Researcher: The target is a bacterial hemerythrin-like domain-containing protein: MKVEWNKSLETGIGIIDDQHKKLIERIDAFVQAVNNDDIEVIEDTVDYLIGYTIQHFGAEELIMIRNGYAGFKEHRDKHSSFINMVYEAKKSLLNKELTKEQIHHMRDELLSWTVEHIMTYDKIMTEKINKKI

The starting binder is a nanobody: EVQLLESGGGEVQPGGSLRLSCAASGFTLLPLLQSWYRQAPGKQREWVSHISGSGNTHYAESVKGRFTISRDNAKNTLYLQMSSLRAEDTAVYYCARIEYTESGLTEVWGQGTLVTVKP

Predicted complex (target, then binder):
Amino acid sequence: MKVEWNKSLETGIGIIDDQHKKLIERIDAFVQAVNNDDIEVIEDTVDYLIGYTIQHFGAEELIMIRNGYAGFKEHRDKHSSFINMVYEAKKSLLNKELTKEQIHHMRDELLSWTVEHIMTYDKIMTEKINKKI
Amino acid sequence: EVQLLESGGGEVQPGGSLRLSCAASGFTLLPLLQSWYRQAPGKQREWVSHISGSGNTHYAESVKGRFTISRDNAKNTLYLQMSSLRAEDTAVYYCARIEYTESGLTEVWGQGTLVTVKP
């Protein structure tokens, strides 16, 4: 099974949608590593995902600041929470504290968080920014 | 593939209450997001509420404090408790879900249930 871009995730702002497509590709790499039970690839894909996620969230936050988006603080707090979640997951993987079932749960949480964030916070942000433009 | 069926719509007086249900049948692997949308006559479909896989709830501003989304995982059913209903809540209500399946991320929609709030 693959995690692929779904049109329902579109926000309507091309730069954001392009970055969301690349984020989905990174998540797919992680999901495939988990599905194959390849612990070394899982660790590598988590590192890559963290790096790209930081870059992507930084770009969204800049867009919010430049547009005076009133929900900026709440949105950024969600970004910080996700970074903490992935960082704690990486620490647990490195310490070999997770069972296979816990790793699968972490995969499911990552997918669920990503879909929730795009469909709620990112769409509200882009809708309000588009109305001002 | 999963199929969604809404129920619980009907006519209600302003200030009244209704509970909508959305029963899921068929094979489901991972419901990532479960949602309610609505479409009033002549208008575009609009988002009403989400519940995430983790149980986090979200509401459109127009329904905050009046509508409550919930789910029963044992019955594979999504709910929308609507109270303090207003004429502008008149619409066909749809449930939707995003799932991780063998075809990737897929979005599934129900057929809709009509809610009419009499003027």

Where do they meet?

Modeller: Mainly on the target's helical stretch from Asp108 to Tyr121 and its N-terminal loop. Numbering is sequential along each chain, not an antibody scheme. All structures and outcomes here are predictions, untested by experiment. Each mutant of the binder is compared with the template, the best design so far.

Researcher: Binder Pro31 has no steady contact, and Gly53's backbone hydrogen-bonds to target Ser112. If I introduce P31V and G53A, does binding go down?

Modeller: No, predicted binding goes up, making this the template. Val31 makes no steady contact and Ala53 only grazes Ser112, but binder Trp47 and His50 gain packing on target Ile124 and Thr120, respectively. The pair may help indirectly.

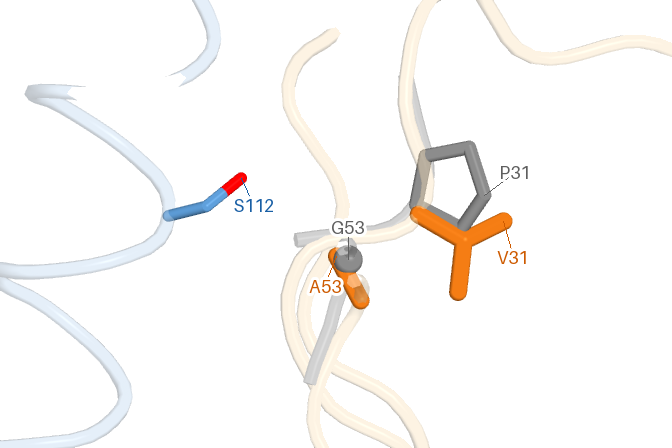
G53A and P31V with target Ser112, showing old side chains in gray, new ones in orange and target residues in blue. The close-ups each come from a single predicted structure, whose polar contacts are dashed; the discussion ignores those that don't recur across predictions.

Researcher: Binder Leu33 rests on target Val115 and Met119, Ala53 grazes Ser112, and Glu102 meets Met1. Do L33E, A53T and E102D cost us anything?

Modeller: Yes, much predicted binding is lost, and no reliable pose emerges. Placing a charge against hydrophobic side chains is one plausible cause.

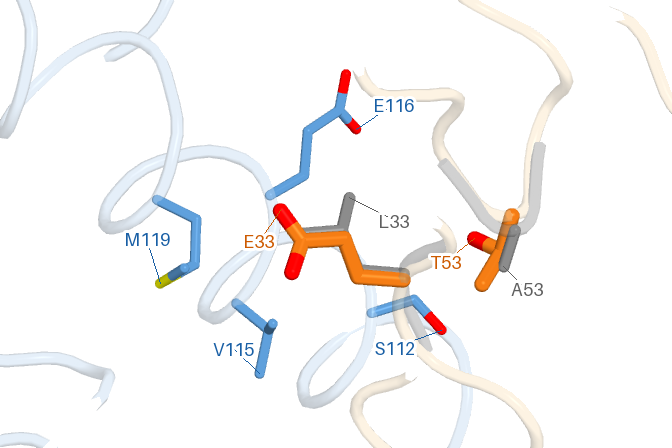
L33E and A53T laid onto the earlier pose, with target Ser112, Val115, Glu116 and Met119.

Researcher: Binder Leu32 covers target Leu111, Ser112 and Val115, while Glu99 has no steady contact. L32F with E99D: keep or toss?

Modeller: Toss; predicted binding worsens sharply. The binder's placement is uncertain, so contacts cannot identify the cause.

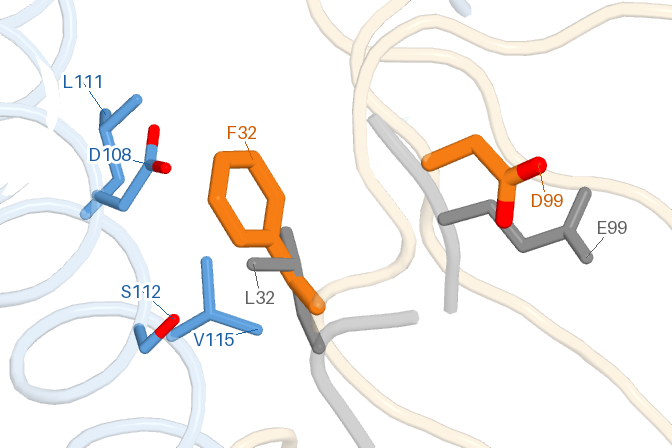
L32F and E99D with target Leu111, Ser112 and Val115.

Researcher: Binder Leu30 lies against target Asp108, and Thr101 brushes Met1. Is the L30F, T101R mutant worse than the template?

Modeller: Yes, it is predicted to be far worse. Phe30 still meets Asp108 and Arg101 brushes target Lys2, but binder Tyr100 loses its hydrogen bond to Met1's backbone, which may contribute.

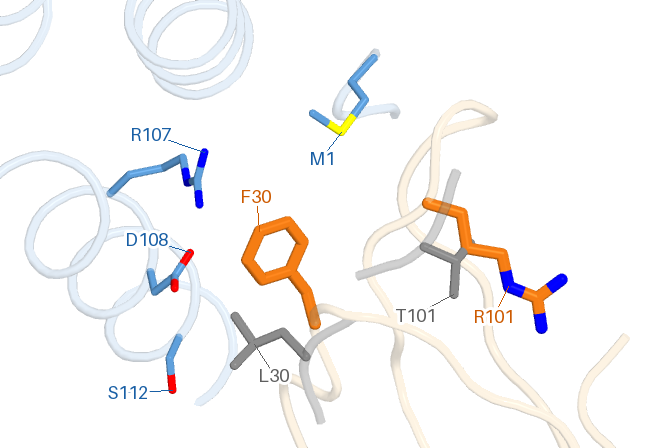
L30F and T101R with target Met1 and Asp108.

Researcher: Binder His58 hydrogen-bonds to target Glu116 and touches Thr120 and Tyr121; Leu30 meets Asp108, and Ala53 grazes Ser112. Would L30R, A53T and H58N change binding?

Modeller: Yes, it should be much weaker, with no dependable pose predicted. Losing the leucine's or histidine's contacts could explain it.

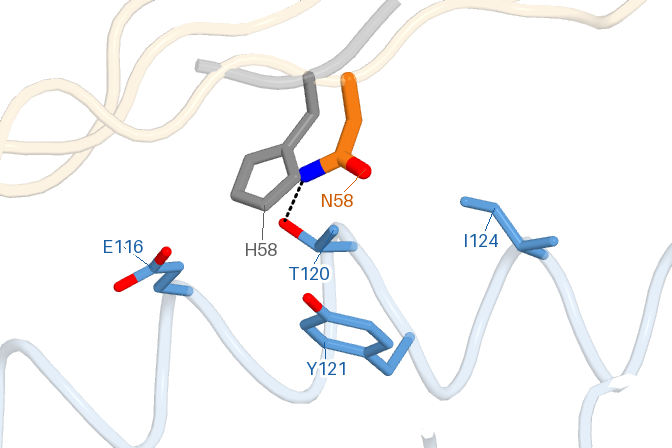
H58N with target Glu116, Thr120 and Tyr121.

Researcher: Binder Ser52 touches target Glu116, Ile98 covers Val115 and Met119, and Leu105 meets Val3 while its backbone bonds to Asn6. How does the S52T, I98V, L105F mutant fare?

Modeller: Far worse in the prediction, with no clear placement. Each mutation preserves chemical character, so shape may matter here.

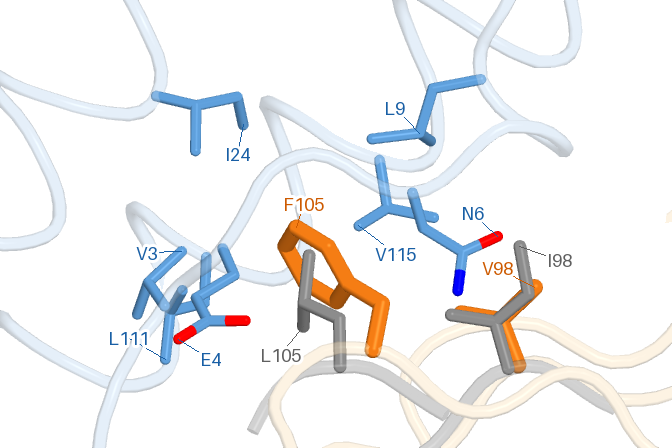
L105F and I98V with target Val3, Asn6 and Val115.

Researcher: Binder Tyr100 bonds to target Met1's backbone and contacts Met1, Val3 and Leu111. Thr101 brushes Met1, and His58 engages Glu116, Thr120 and Tyr121. If I introduce H58I, Y100W and T101H, does binding go down?

Modeller: Yes, predicted binding drops. Trp100 additionally reaches target Val31 and Arg107, Ile58 keeps the packing, and His101 has no steady contact. Hydrogen bonds from binder positions 56, 58 and 100 vanish, as does some packing on target Val115 and Met119, probably outweighing the larger ring's reach.

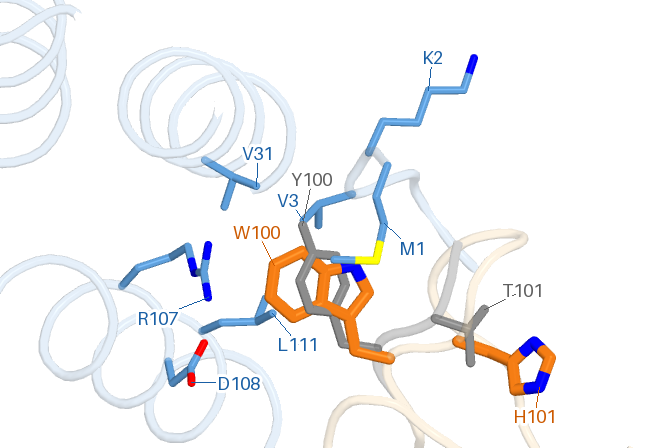
Y100W and T101H with target Met1, Val3, Val31, Arg107 and Leu111.

Researcher: Binder Leu29 touches target Met1, Leu32 covers Leu111, Ser112 and Val115, and His50 contacts Met119 and Thr120, bonding to Met119's backbone. Do L29Y, L32F and H50A cost us anything?

Modeller: No cost; predicted binding holds, and the template stays. Both rings keep the leucines' contacts, while Ala50 only skims Thr120. Phe32 can apparently fit, casting suspicion on E99D earlier.

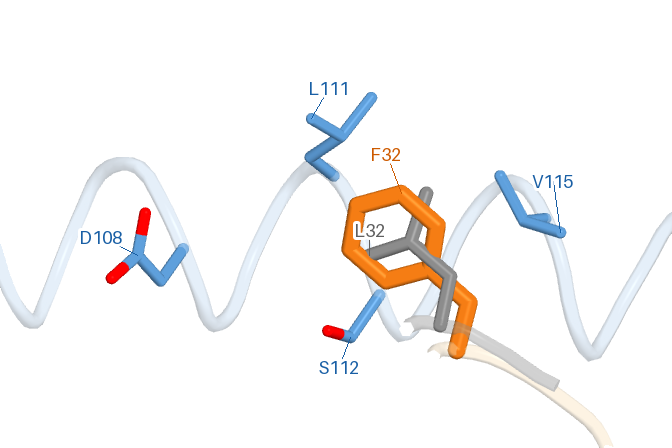
L32F with target Leu111, Ser112 and Val115.

Researcher: Binder Leu32 covers that same patch, Ser54 skims target Glu116, and Asn56 hydrogen-bonds to it. L32P, S54R and N56I: keep or toss?

Modeller: Toss; modelled binding worsens greatly, without a credible pose. Proline may distort CDR1, though its effect is not isolated.

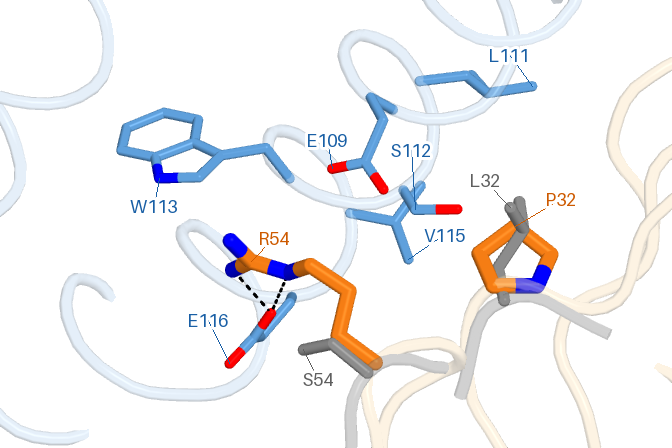
L32P and S54R with target Leu111, Val115 and Glu116.

Researcher: Binder Leu32 and Leu33 flank target Val115, and Leu105 holds Val3 and Asn6. Is the L32V, L33I, L105K mutant worse?

Modeller: Yes, it is predicted to be worse, and it sits differently. Val32 loses steady contact, Ile33 meets target Ile54 and Gln55, and Lys105 forms a salt bridge with target Asp47. The move suggests a poorer fit at the original site.

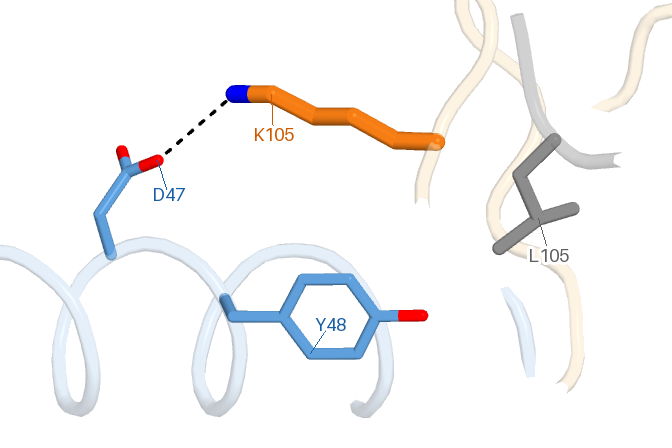
L105K with target Asp47 and Tyr48, the old binder laid onto the new pose.

Researcher: Binder Leu33 rests on target Val115 and Met119, and Thr106 grazes Asn6. Would L33V with T106N bind any differently?

Modeller: Yes, far more weakly in the model, with no settled pose. Valine may be too short to replace leucine, although T106N could contribute.

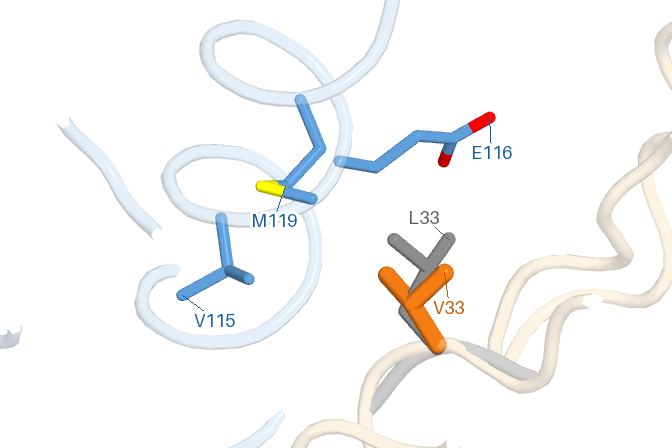
L33V with target Val115, Glu116 and Met119.

Researcher: Binder Leu30 meets target Asp108, Leu33 meets Val115 and Met119, and Tyr100 spans Met1, Val3 and Leu111. How does the L30D, L33S, Y100Q mutant fare?

Modeller: Far worse by prediction, with no trustworthy placement. It probably sacrifices hydrophobic packing, and Asp30 may repel target Asp108.

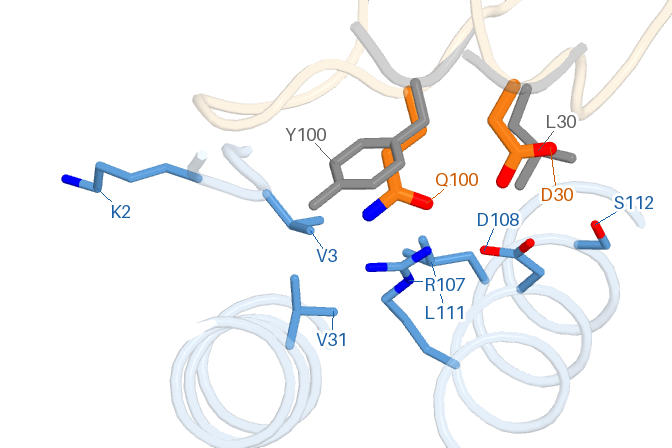
Y100Q and L30D laid onto the earlier pose, with target Val3, Asp108 and Leu111.

Researcher: Binder Leu32 covers target Leu111, Ser112 and Val115, Ile98 touches Val115 and Met119, and Thr57 has no steady partner. If I introduce L32F, T57I and I98Y, does binding go down?

Modeller: No, predicted binding rises, and this becomes the template. Phe32 and Tyr98 keep the old contacts, while Ile57 makes no steady one. Tyr98 also reaches target Ser8 and Leu9 and hydrogen-bonds to Asn6. Its ring and hydroxyl plausibly suit this mixed surface, though new bonds from binder Ser54 and Asn56 to target Glu116 and Lys78 may also help.

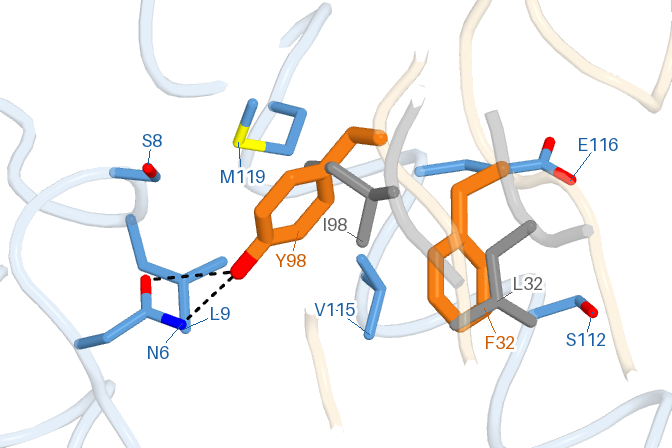
I98Y and L32F with target Asn6, Ser8, Leu9, Val115 and Met119.

Researcher: Binder Ser52 now bonds to target Glu116, and Asn56 to Lys78 and Tyr121. Binder Leu105 touches target Val3 and Val115, its backbone bonding to Asn6. Do S52G, N56V and L105N cost us anything?

Modeller: No, the mutant gains predicted binding and becomes the template. Gly52 only grazes Glu116, and Val56 lies against Glu116 and Tyr121. Asn105 keeps the Asn6 bond and adds one to target Glu4's backbone. An amide may suit that loop, but the three mutations share the credit.

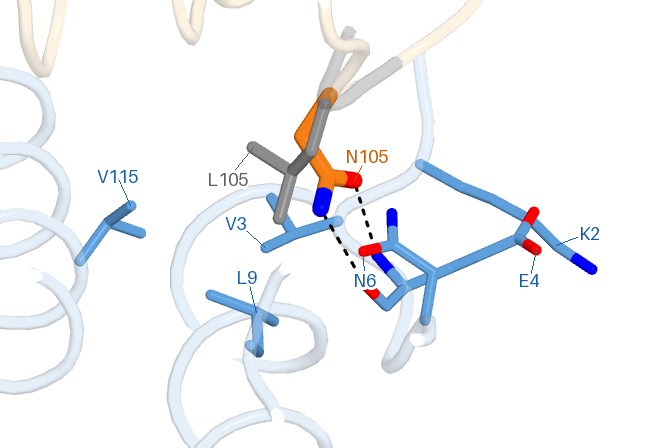
L105N with target Val3, Glu4 and Asn6.

Researcher: Binder Phe32 covers target Leu111, Ser112 and Val115, and Gly52 grazes Glu116. F32I with G52H: keep or toss?

Modeller: Toss; predicted binding falls steeply, leaving the pose uncertain. Isoleucine may fit poorly, or histidine may crowd the helix.

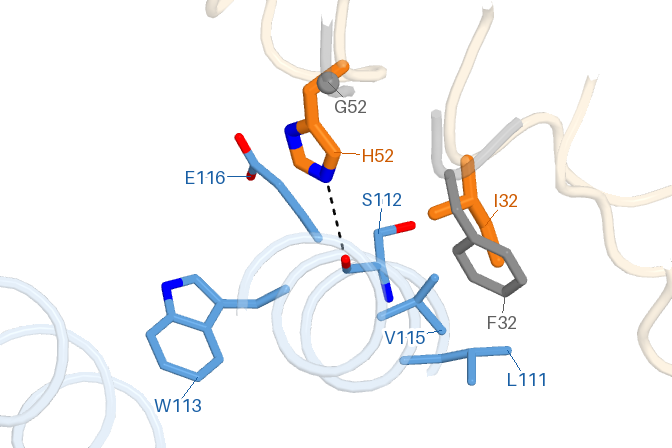
F32I and G52H with target Leu111, Val115 and Glu116.

Researcher: Binder His50 touches target Thr120, Val56 meets Glu116 and Tyr121, and Glu107 brushes Ser8. Is the H50N, V56F, E107D mutant worse?

Modeller: Yes, its computed binding is worse. Asp107 hydrogen-bonds to Ser8, but Asn50 only skims Thr120 and Phe56 retains just Tyr121. Lost packing may outweigh the new bond.

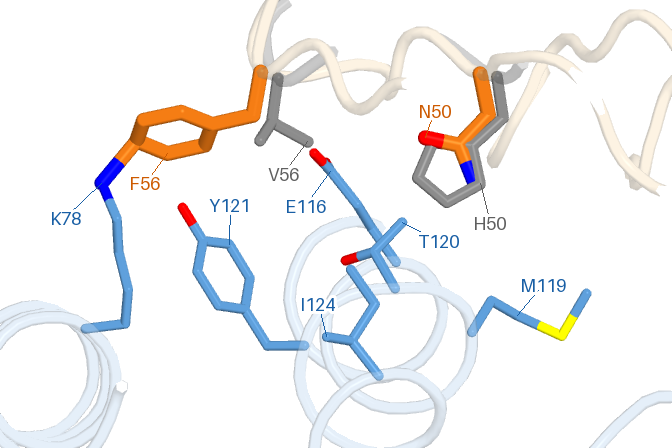
V56F and H50N with target Glu116, Thr120 and Tyr121.

Researcher: Binder Phe32 covers target Leu111, Ser112 and Val115, and Asn105 bonds to Glu4 and Asn6. Would reverting both, with F32L and N105L, change binding?

Modeller: Yes, it is predicted to be much weaker. Leu105 touches target Val3 and Val115 but makes neither hydrogen bond, and binder Leu30 and Leu32 both miss Leu111. Either loss could be responsible.

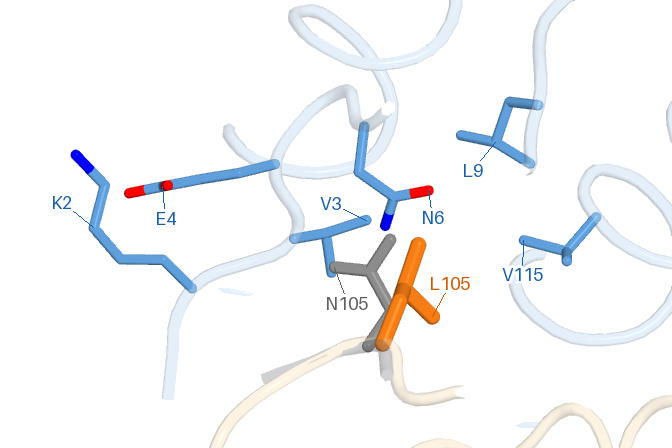
N105L with target Val3, Glu4, Asn6 and Val115.

Researcher: Binder Leu30 lies against target Asp108 and Leu111, and Thr101 brushes Met1. How does L30N with T101S fare?

Modeller: Far worse in the model, with no convincing pose. Losing leucine's packing is a plausible cause, though T101S cannot be excluded.

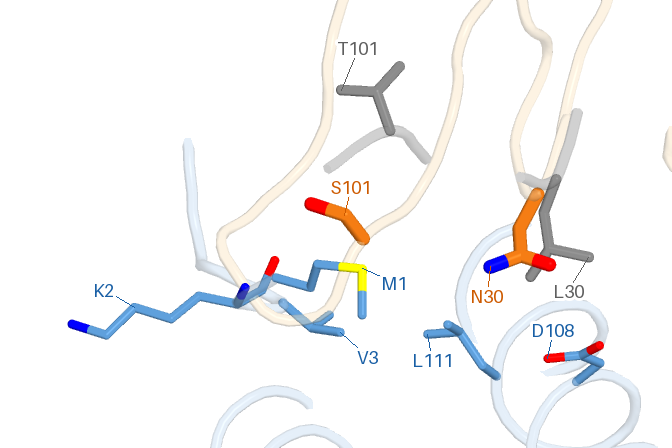
L30N and T101S laid onto the earlier pose, with target Met1, Asp108 and Leu111.

Researcher: Which design is best overall?

Modeller: The template carrying P31V, L32F, S52G, G53A, N56V, T57I, I98Y and L105N. Its interface is confidently modelled, and it is predicted to bind far better than the start: EVQLLESGGGEVQPGGSLRLSCAASGFTLLVFLQSWYRQAPGKQREWVSHIGASGVIHYAESVKGRFTISRDNAKNTLYLQMSSLRAEDTAVYYCARYEYTESGNTEVWGQGTLVTVKP

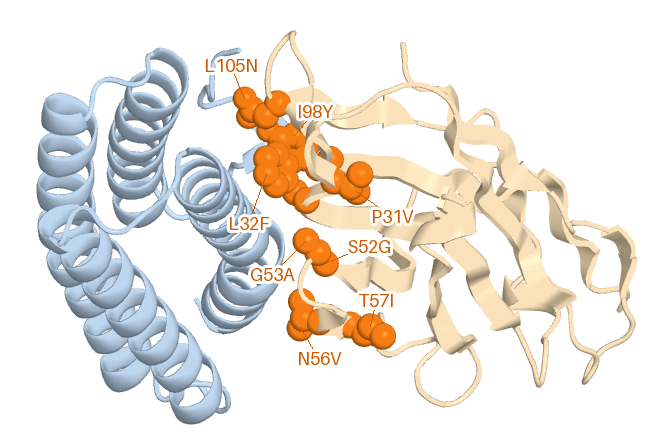
The final complex, with the target pale blue, the binder pale orange and side chains differing from the start as orange spheres.

Researcher: What does this target want from a binder?

Modeller: The predictions favor hydrophobic CDR1 side chains along the helix: binder Leu30, Phe32 and Leu33 cover target Leu111, Val115 and Met119. In CDR3 they favor tyrosines at 98 and 100, which both pack and hydrogen-bond, and Asn105 bonding to the target's N-terminal loop. In CDR2 they favor compact residues at 52 to 54 and 56 around target Glu116, with binder His50 and His58 beside target Thr120 and Tyr121.

They disfavor mutants with polar residues at binder positions 30 or 33, beta-branched ones at 32 or 33, or proline at 32. Because the mutations always came in groups, each single-position preference remains an inference.